# Designing an antibody Fv against DNA polymerase III subunit psi

The target is the psi subunit of bacterial DNA polymerase III, part of the clamp loader used in DNA replication. Its site is mostly helical, combining a short, largely hydrophobic stretch with a segment near the C-terminus that carries two tryptophans among polar and charged residues.

Target sequence: MNKYLHAMGIELWRSRQDSPSQVPFMLLVPDADERVLQHPLVLKVLALLGLEAGQCSVGNRPVAGQEVIWNMFPEPVEGAWLHSSQPAQLMSGSEGKRALWQQIWHRLEAK

Starting Fv: VH: QVQLVQSGAEVKKPGASVKVSCKASGYNITDHNINWMRQAPGQGLEWMGWINPSRGRATYADKFQGRVTFTLDTSISTAYMELSRLRSDDTAVYYCARLWTPDDENGDYWGQGTLVTVSS VL: DVVMTQSPLSLPVTLGQPASISCRSSQSVVNIFGINLLHWYLQKPGQSPQLLIYLGSNRFSGVPDRFSGSGSGTDFTLKISRVEAEDVGVYYCMQQLERPRTFGQGTKLEIK

Predicted starting complex, target first:
């Protein structure tokens, strides 16, 4: 049973659960705080990538079957689309923002 | 060293088409977008669009949509701009350029320009 | 389209004196990251344009330090601390935020 069936508000019979609904994309965030998906900068970046917050999960380790689109750990993650610090740190200086913009440019306009 | 070399000047009549070439050397042409600009005599610069060579996908300024086509032949490292249904106000020097980008801050290279004159 | 307006359009300068060129955009050229997508070019007589300043204030490789750029948002300035003969030409600002990319009308710098 996937998340879309539950999102239709059909809580018909409880029964079975479980499975996990799984969205296709993931953000790797050190504290795994899902409130990152409410941050205005994060929402704007997702929109640039053609994504919505509802297509993404948040966690602190990669999950098989999900594509890591944004790694906010210091260590690199192979295959992640974007790599930066967390939004609070990004907003405090210019170098992190410029580095993130360069990656978005590369992904959308250069290659 | 990076170099963009354009084809020579052209004289055309209204209604014709022109195809300007831009041969890249000193780098792999598939690594960077090629932009096209023009400059009418005594006037400023006007951006026409670009081609993304890794995807073969062009983006055109609205003013030129439907009249201009950007193409690429990677086997000879050459980009092309073709402008159709020429008018006298298309008389300009046409430039190809690998413009500065955030992922290559040391690169900004322009061709020498190609004068296209449209007269009846 | 974002309109880029330069002032002055003609700038006669005595050798060794400073020069200042203004560029104003019809809307902000700052992206969502706070980065100014504004560049300055010089087109010397008979030549193709060459990049001088990128992202408002960064000198491009090989550009002398007498050139500096400043400003943010909609108002930008290019300064030459001491004009030399090789600085003659037409200066353009160009915005890279919106499509189409647009240039100012140009400022022709001449030695008087």

All structures and outcomes here are computed predictions, and none has been tested experimentally. Numbering runs sequentially along each chain, without an antibody numbering scheme. Each trial is compared with the baseline, the best design up to that point.

At the start, light-chain CDR-L1 lies against the hydrophobic surface around target Trp101, while heavy-chain CDR-H3 runs along target Arg98 to His106.

## Trial 1: heavy-chain P102N/D103L

Predicted binding with P102N/D103L worsens sharply. In the baseline, heavy-chain Pro102 rests against target Trp101, Gln102 and Trp105, with a backbone hydrogen bond to Gln102, and heavy-chain Asp103 hydrogen-bonds to target His106. The variant cannot be placed reliably. Asparagine may loosen the loop, and leucine's side chain cannot hydrogen-bond.

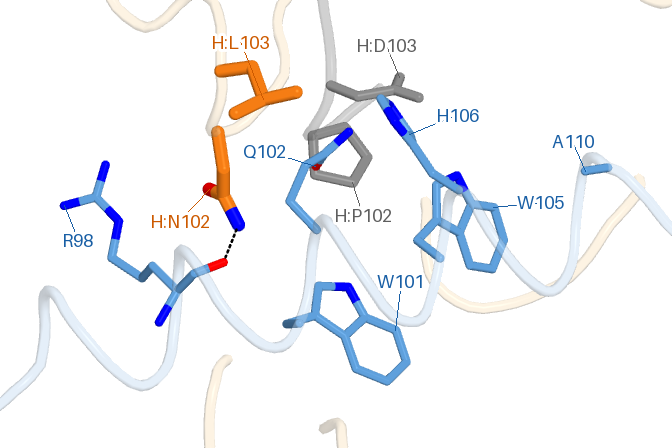
Heavy-chain P102N/D103L near target Trp101, Gln102, Trp105 and His106, with old side chains gray, new ones orange and target residues blue. Throughout, dashed lines are the polar contacts of just the one model drawn; some don't hold up in repeat predictions, and the text doesn't count them.

## Trial 2: light-chain I32W/R101V

The I32W/R101V variant's predicted affinity sinks far below the baseline. Light-chain Ile32 touches target Lys44 and Leu48, and light-chain Arg101 forms a salt bridge with target Glu109. No dependable complex emerges for the variant, so crowding by tryptophan and loss of the charge pair are only possible causes.

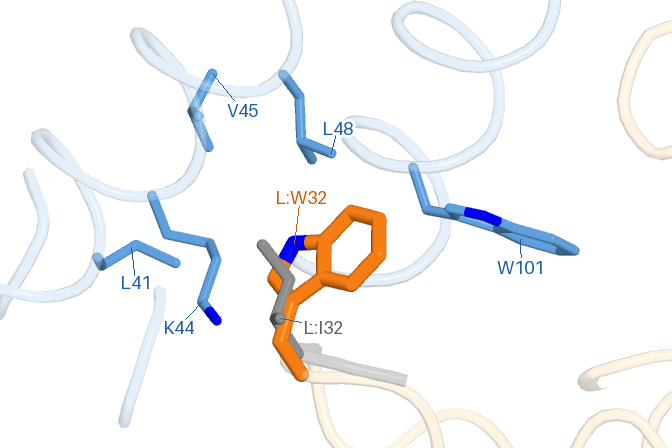
Light-chain I32W near target Lys44, Val45 and Leu48.

## Trial 3: heavy-chain D103E and light-chain I35F

In the prediction, D103E/I35F seems to help binding. Heavy-chain Glu103 keeps the hydrogen bond to target His106 and, being one carbon longer, also lies against that residue and Trp105. Light-chain Phe35 meets target Arg98 and Trp101 as isoleucine did, but its ring may suit their flat groups better. Light-chain Gln96 gains contact with target Trp105. Either substitution could be responsible, and both enter the baseline.

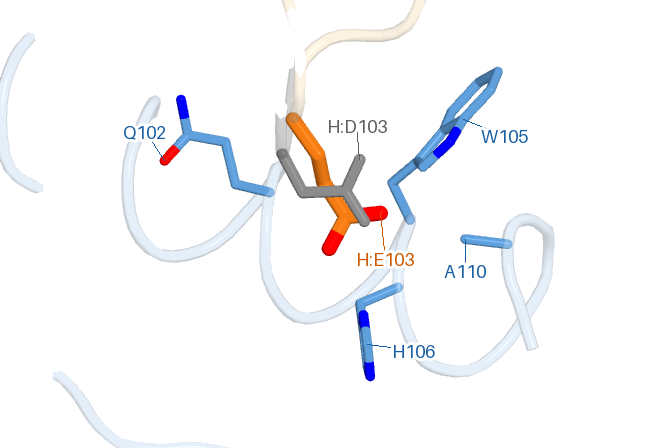
Heavy-chain D103E near target Trp105 and His106.

## Trial 4: light-chain F33R/L37D/R101K

Modelled binding after F33R/L37D/R101K deteriorates greatly. Light-chain Phe33 sits among target Leu41, Val45, Lys97, Leu100, Trp101 and Ile104, and light-chain Leu37 also touches that tryptophan. The variant's placement is uncertain, but charges probably fit this oily surface poorly. Lysine could in principle retain the salt bridge from light-chain Arg101 to target Glu109.

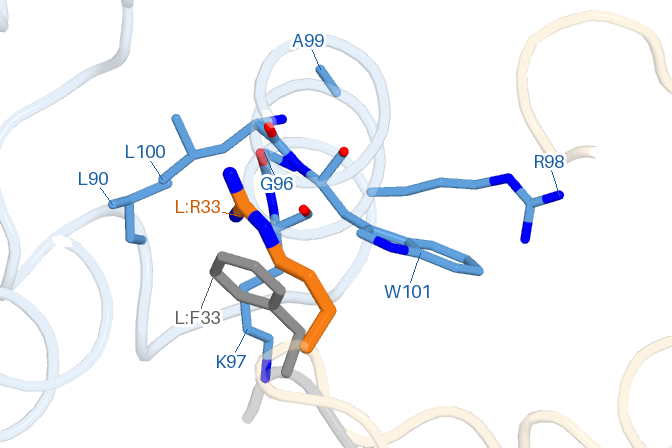
Light-chain F33R, laid onto the baseline's pose, near target Lys97, Leu100 and Trp101.

## Trial 5: heavy-chain T101I and light-chain N31D

Computed binding with T101I/N31D worsens markedly. Heavy-chain Thr101 contacts target Trp105, while light-chain Asn31 only grazes target Trp101. The variant has no trustworthy pose, and these modest contacts do not explain so large a loss.

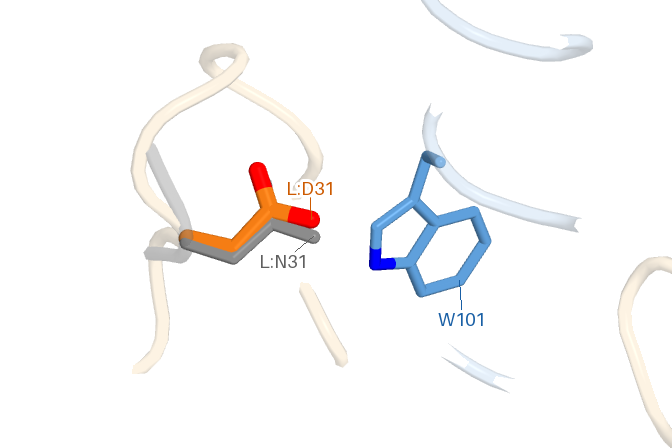
Light-chain N31D beside target Trp101.

## Trial 6: heavy-chain P102W and light-chain L37F

The P102W/L37F variant's affinity is expected to fall far below the baseline. Heavy-chain Trp102 contacts target Arg98, Trp101 and Gln102 and hydrogen-bonds to the Arg98 backbone, but gives up proline's Trp105 contact and backbone bond to Gln102. Light-chain Phe37 touches target Trp101 as leucine did.

Light-chain Asn31, Ile32 and Leu97 also settle against target Trp101. Meanwhile, heavy-chain Asn33 loses its bond to the target Glu109 backbone, heavy-chain Glu103 its packing against target His106, and light-chain Ile32 its contact with target Val45. The larger rings may shift the whole interface.

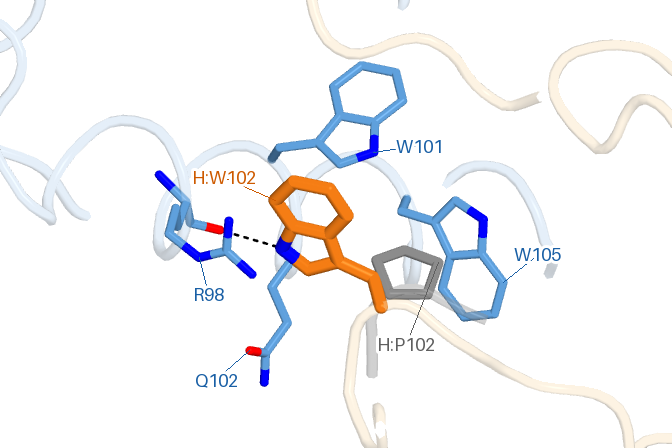
Heavy-chain P102W near target Arg98, Trp101, Gln102 and Trp105.

## Trial 7: heavy-chain N52L and light-chain F33W/L55W

N52L/F33W/L55W seems to hurt predicted binding badly. Heavy-chain Asn52 touches target Lys111 and hydrogen-bonds to its backbone, light-chain Phe33 occupies the hydrophobic patch, and light-chain Leu55 meets target Trp101. The new contacts cannot be read with confidence, though two added tryptophans may overfill this region.

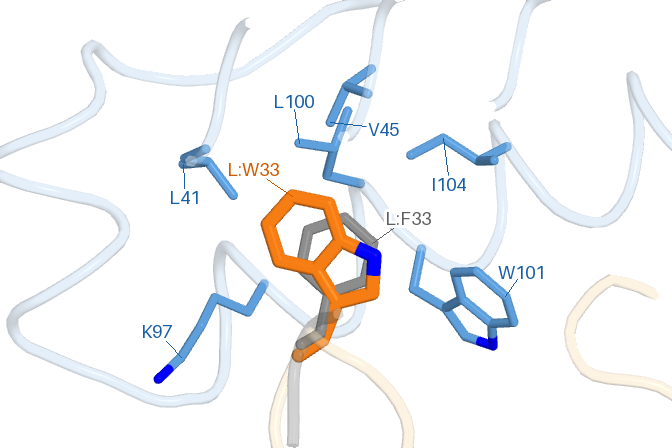
Light-chain F33W near target Leu41, Val45, Leu100, Trp101 and Ile104.

## Trial 8: light-chain I32W/F33Q

Predicted binding of the target after I32W/F33Q deteriorates severely. Light-chain Ile32 lies against target Lys44, Val45 and Leu48, beside the patch covered by light-chain Phe33. The variant finds no reliable position. Polar glutamine is probably a poor replacement for the ring, and I32W appears in a second large loss, again with a partner.

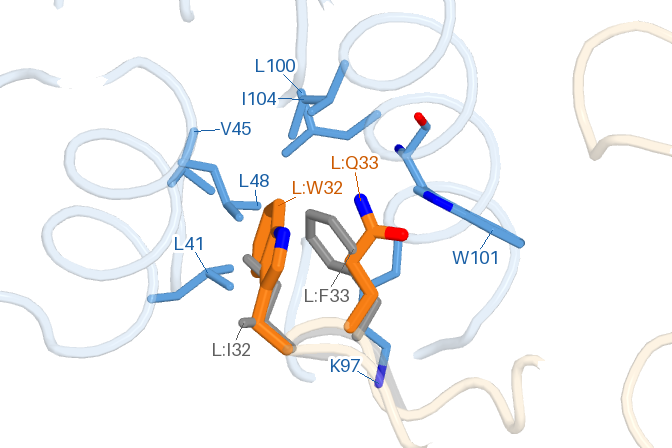
Light-chain I32W/F33Q, laid onto the baseline's pose, near target Leu41, Val45, Leu48 and Trp101.

## Trial 9: heavy-chain E103D and light-chain N31D/R101K

Modelled binding with E103D/N31D/R101K worsens steeply, leaving the complex uncertain. Heavy-chain Glu103, which contacts target Trp105 and His106, returns to the shorter aspartate. Light-chain Asn31, at the edge of target Trp101, becomes charged, and light-chain Arg101, paired with target Glu109, becomes lysine. Both light-chain substitutions appear in earlier losses, so the reversion cannot take the blame alone.

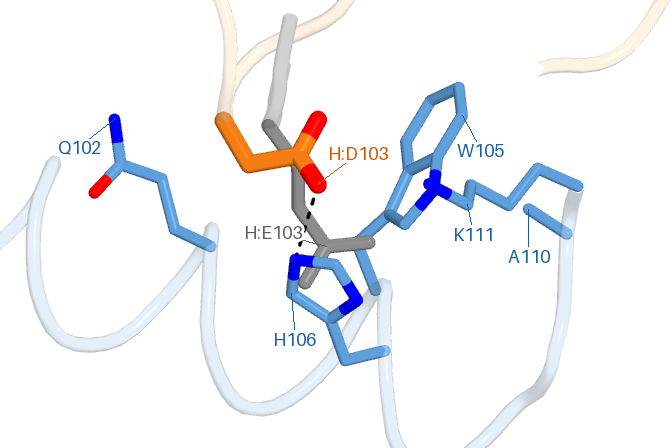
Heavy-chain E103D near target Trp105 and His106.

## Trial 10: light-chain L37V/R101W

The L37V/R101W variant's predicted affinity rises above the baseline. Light-chain Val37 keeps leucine's hydrophobic contact with target Trp101. The new light-chain tryptophan gives up the salt bridge to target Glu109 and makes no consistent contact, which suggests that this bridge is dispensable.

Heavy-chain Trp50 gains contact with target Trp105 as light-chain Gln96 loses it, and light-chain Phe35 reaches target Ser94. The benefit may come from this resettling. Both substitutions carry forward.

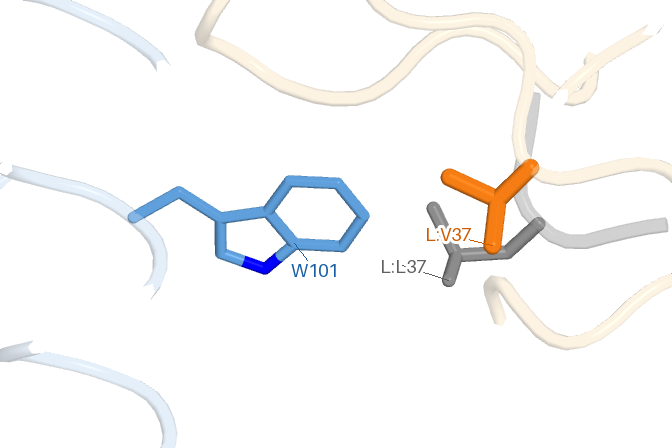
Light-chain L37V beside target Trp101.

## Trial 11: heavy-chain N33H and light-chain I32E/R99K

As modelled, N33H/I32E/R99K seems to help binding. Heavy-chain His33 preserves the hydrogen bond to the backbone of target Glu109, and light-chain Lys99 preserves arginine's salt bridge with the same residue. Light-chain Glu32 still touches target Lys44 and Leu48 but leaves Val45, while light-chain Phe33 trades target Lys97 for Leu48.

Glutamate may complement the charge of target Lys44, although no salt bridge appears there and the contacts do not settle the cause. All three substitutions join the baseline.

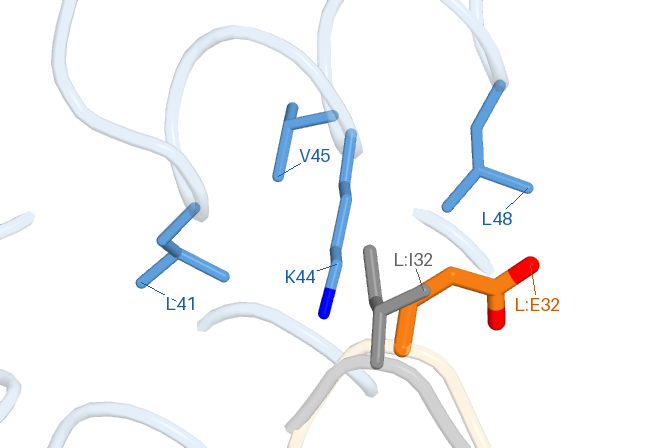
Light-chain I32E near target Lys44, Val45 and Leu48.

## Trial 12: heavy-chain P102H/E105N and light-chain Y54W

Computed binding after P102H/E105N/Y54W deteriorates sharply, with no credible pose. The variant replaces both heavy-chain Pro102, which sits against the two target tryptophans, and heavy-chain Glu105, which forms a salt bridge with target Arg98 and a hydrogen bond with Gln102. Neutral asparagine cannot supply that charge pair. Light-chain Tyr54, in the framework, only brushes target Arg98.

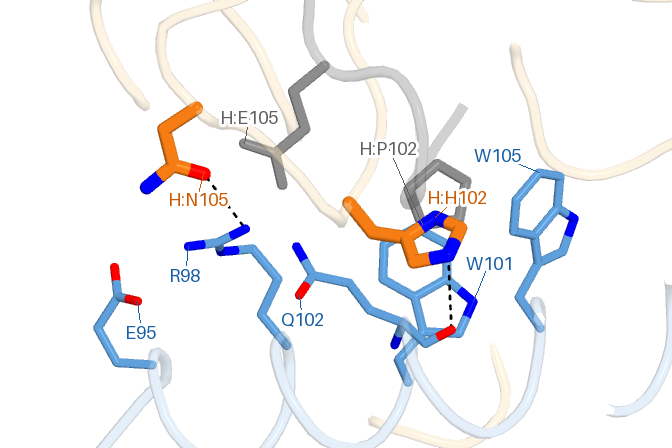
Heavy-chain P102H/E105N near target Arg98, Trp101, Gln102 and Trp105.

## Trial 13: heavy-chain H33L/P102E

Binding with H33L/P102E is predicted to worsen greatly. Leucine cannot reproduce the hydrogen bond from heavy-chain His33 to the target Glu109 backbone, and glutamate puts a flexible, charged residue where proline met the target tryptophans. Either could matter, but the variant's pose is too uncertain to tell.

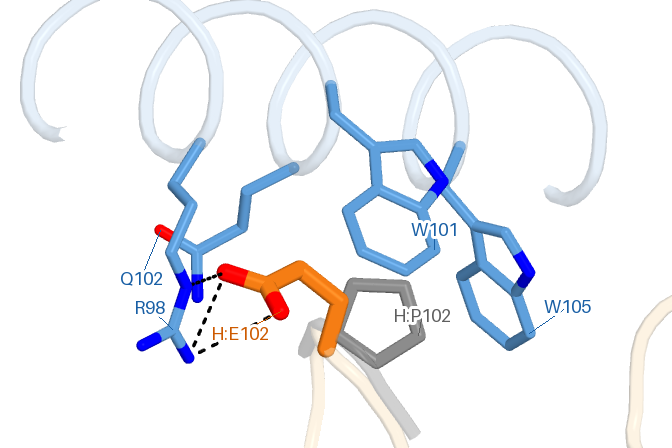
Heavy-chain P102E near target Trp101, Gln102 and Trp105.

## Trial 14: heavy-chain N52L and light-chain F35I

The N52L/F35I variant's computed affinity sinks below the baseline. Heavy-chain Leu52 touches target Ala110 but lacks asparagine's hydrogen bonds to the backbone of target Glu109 and Ala110. Light-chain Ile35 retains target Arg98 and Trp101 while losing Ser94 and Lys97. A new bond from heavy-chain Arg57 to the target Glu109 backbone, and renewed contact between light-chain Phe33 and target Lys97, apparently do not compensate.

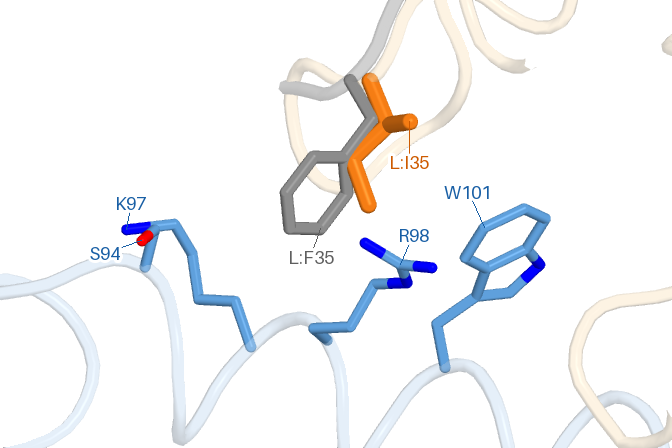
Light-chain F35I near target Ser94, Lys97, Arg98 and Trp101.

## Trial 15: heavy-chain W50F/N52W and light-chain V37F

W50F/N52W/V37F seems to hurt modelled binding severely. Heavy-chain Trp50 lies against target Trp105 and Glu109, heavy-chain Asn52 bonds to the nearby target backbone, and light-chain Val37 touches target Trp101. No firm arrangement is predicted for the variant. Lost hydrogen bonds and misplaced bulk are both plausible causes.

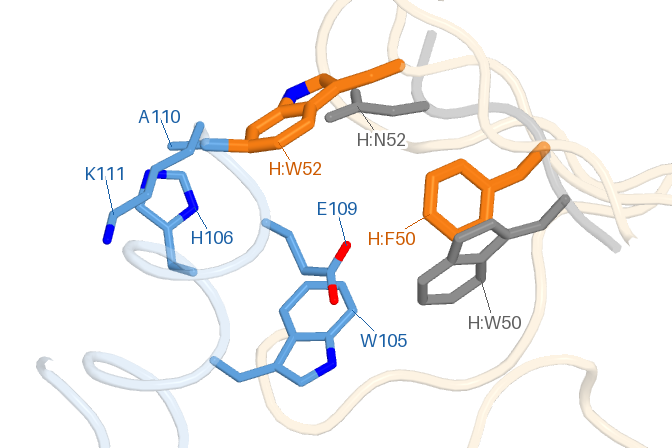
Heavy-chain W50F/N52W near target Trp105, Glu109 and Ala110.

## Trial 16: heavy-chain E103Y and light-chain N31V

Predicted binding after E103Y/N31V deteriorates markedly, and the variant cannot be positioned with confidence. Tyrosine may be too bulky to match the fit of heavy-chain Glu103 against target Trp105 and His106. Light-chain Asn31 hardly reaches target Trp101, so any role it has may lie in shaping its loop.

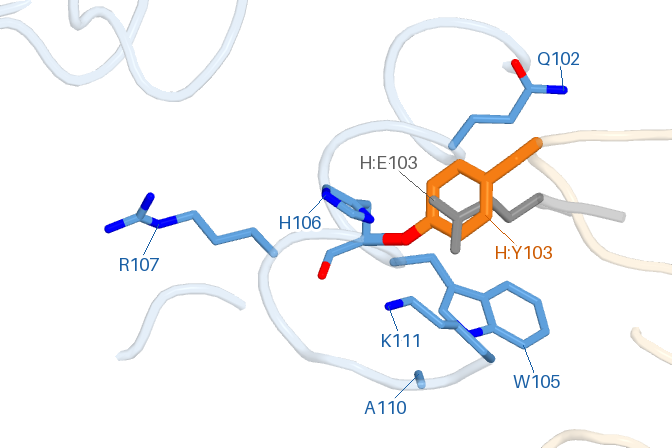
Heavy-chain E103Y near target Trp105 and His106.

## The resulting design

The best design comes from trial 11 and is predicted to bind far better than the start. It carries heavy-chain N33H/D103E and light-chain I32E/I35F/L37V/R99K/R101W. Its interface is modelled with confidence, and here light-chain Trp101 does contact target Trp105.

Final Fv: VH: QVQLVQSGAEVKKPGASVKVSCKASGYNITDHHINWMRQAPGQGLEWMGWINPSRGRATYADKFQGRVTFTLDTSISTAYMELSRLRSDDTAVYYCARLWTPEDENGDYWGQGTLVTVSS VL: DVVMTQSPLSLPVTLGQPASISCRSSQSVVNEFGFNVLHWYLQKPGQSPQLLIYLGSNRFSGVPDRFSGSGSGTDFTLKISRVEAEDVGVYYCMQQLEKPWTFGQGTKLEIK

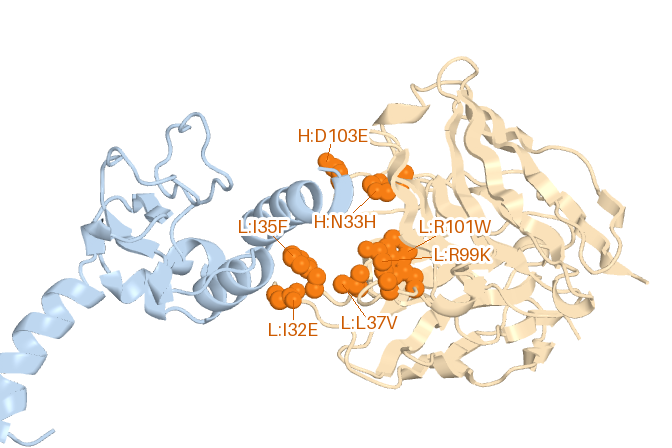
The final complex, with the target pale blue, the binder pale orange and side chains that differ from the start as orange spheres.

## What this target wants from a binder

Every trial combines substitutions, so preferences at single positions are inferences. The predictions favor hydrophobic cover around target Trp101: light-chain Phe33 on the adjoining patch, light-chain Phe35 toward target Arg98, and support from light-chain Val37 and Leu55 and heavy-chain Trp100. Heavy-chain Pro102 spans both target tryptophans, while heavy-chain Trp50 and Thr101 help cover target Trp105.

Around this core, they favor polar partners: heavy-chain Glu103 for target His106, heavy-chain Glu105 for target Arg98, and light-chain Lys99 for target Glu109. Heavy-chain His33 and Asn52 provide hydrogen bonds to the target's C-terminal backbone, and glutamate is accommodated at light-chain position 32.

The predictions disfavor variants that replace heavy-chain Pro102 or Asn52, or light-chain Phe33 or Asn31. They also weigh against variants with tryptophan at light-chain position 32, phenylalanine or aspartate at light-chain position 37, or leucine or tyrosine at heavy-chain position 103.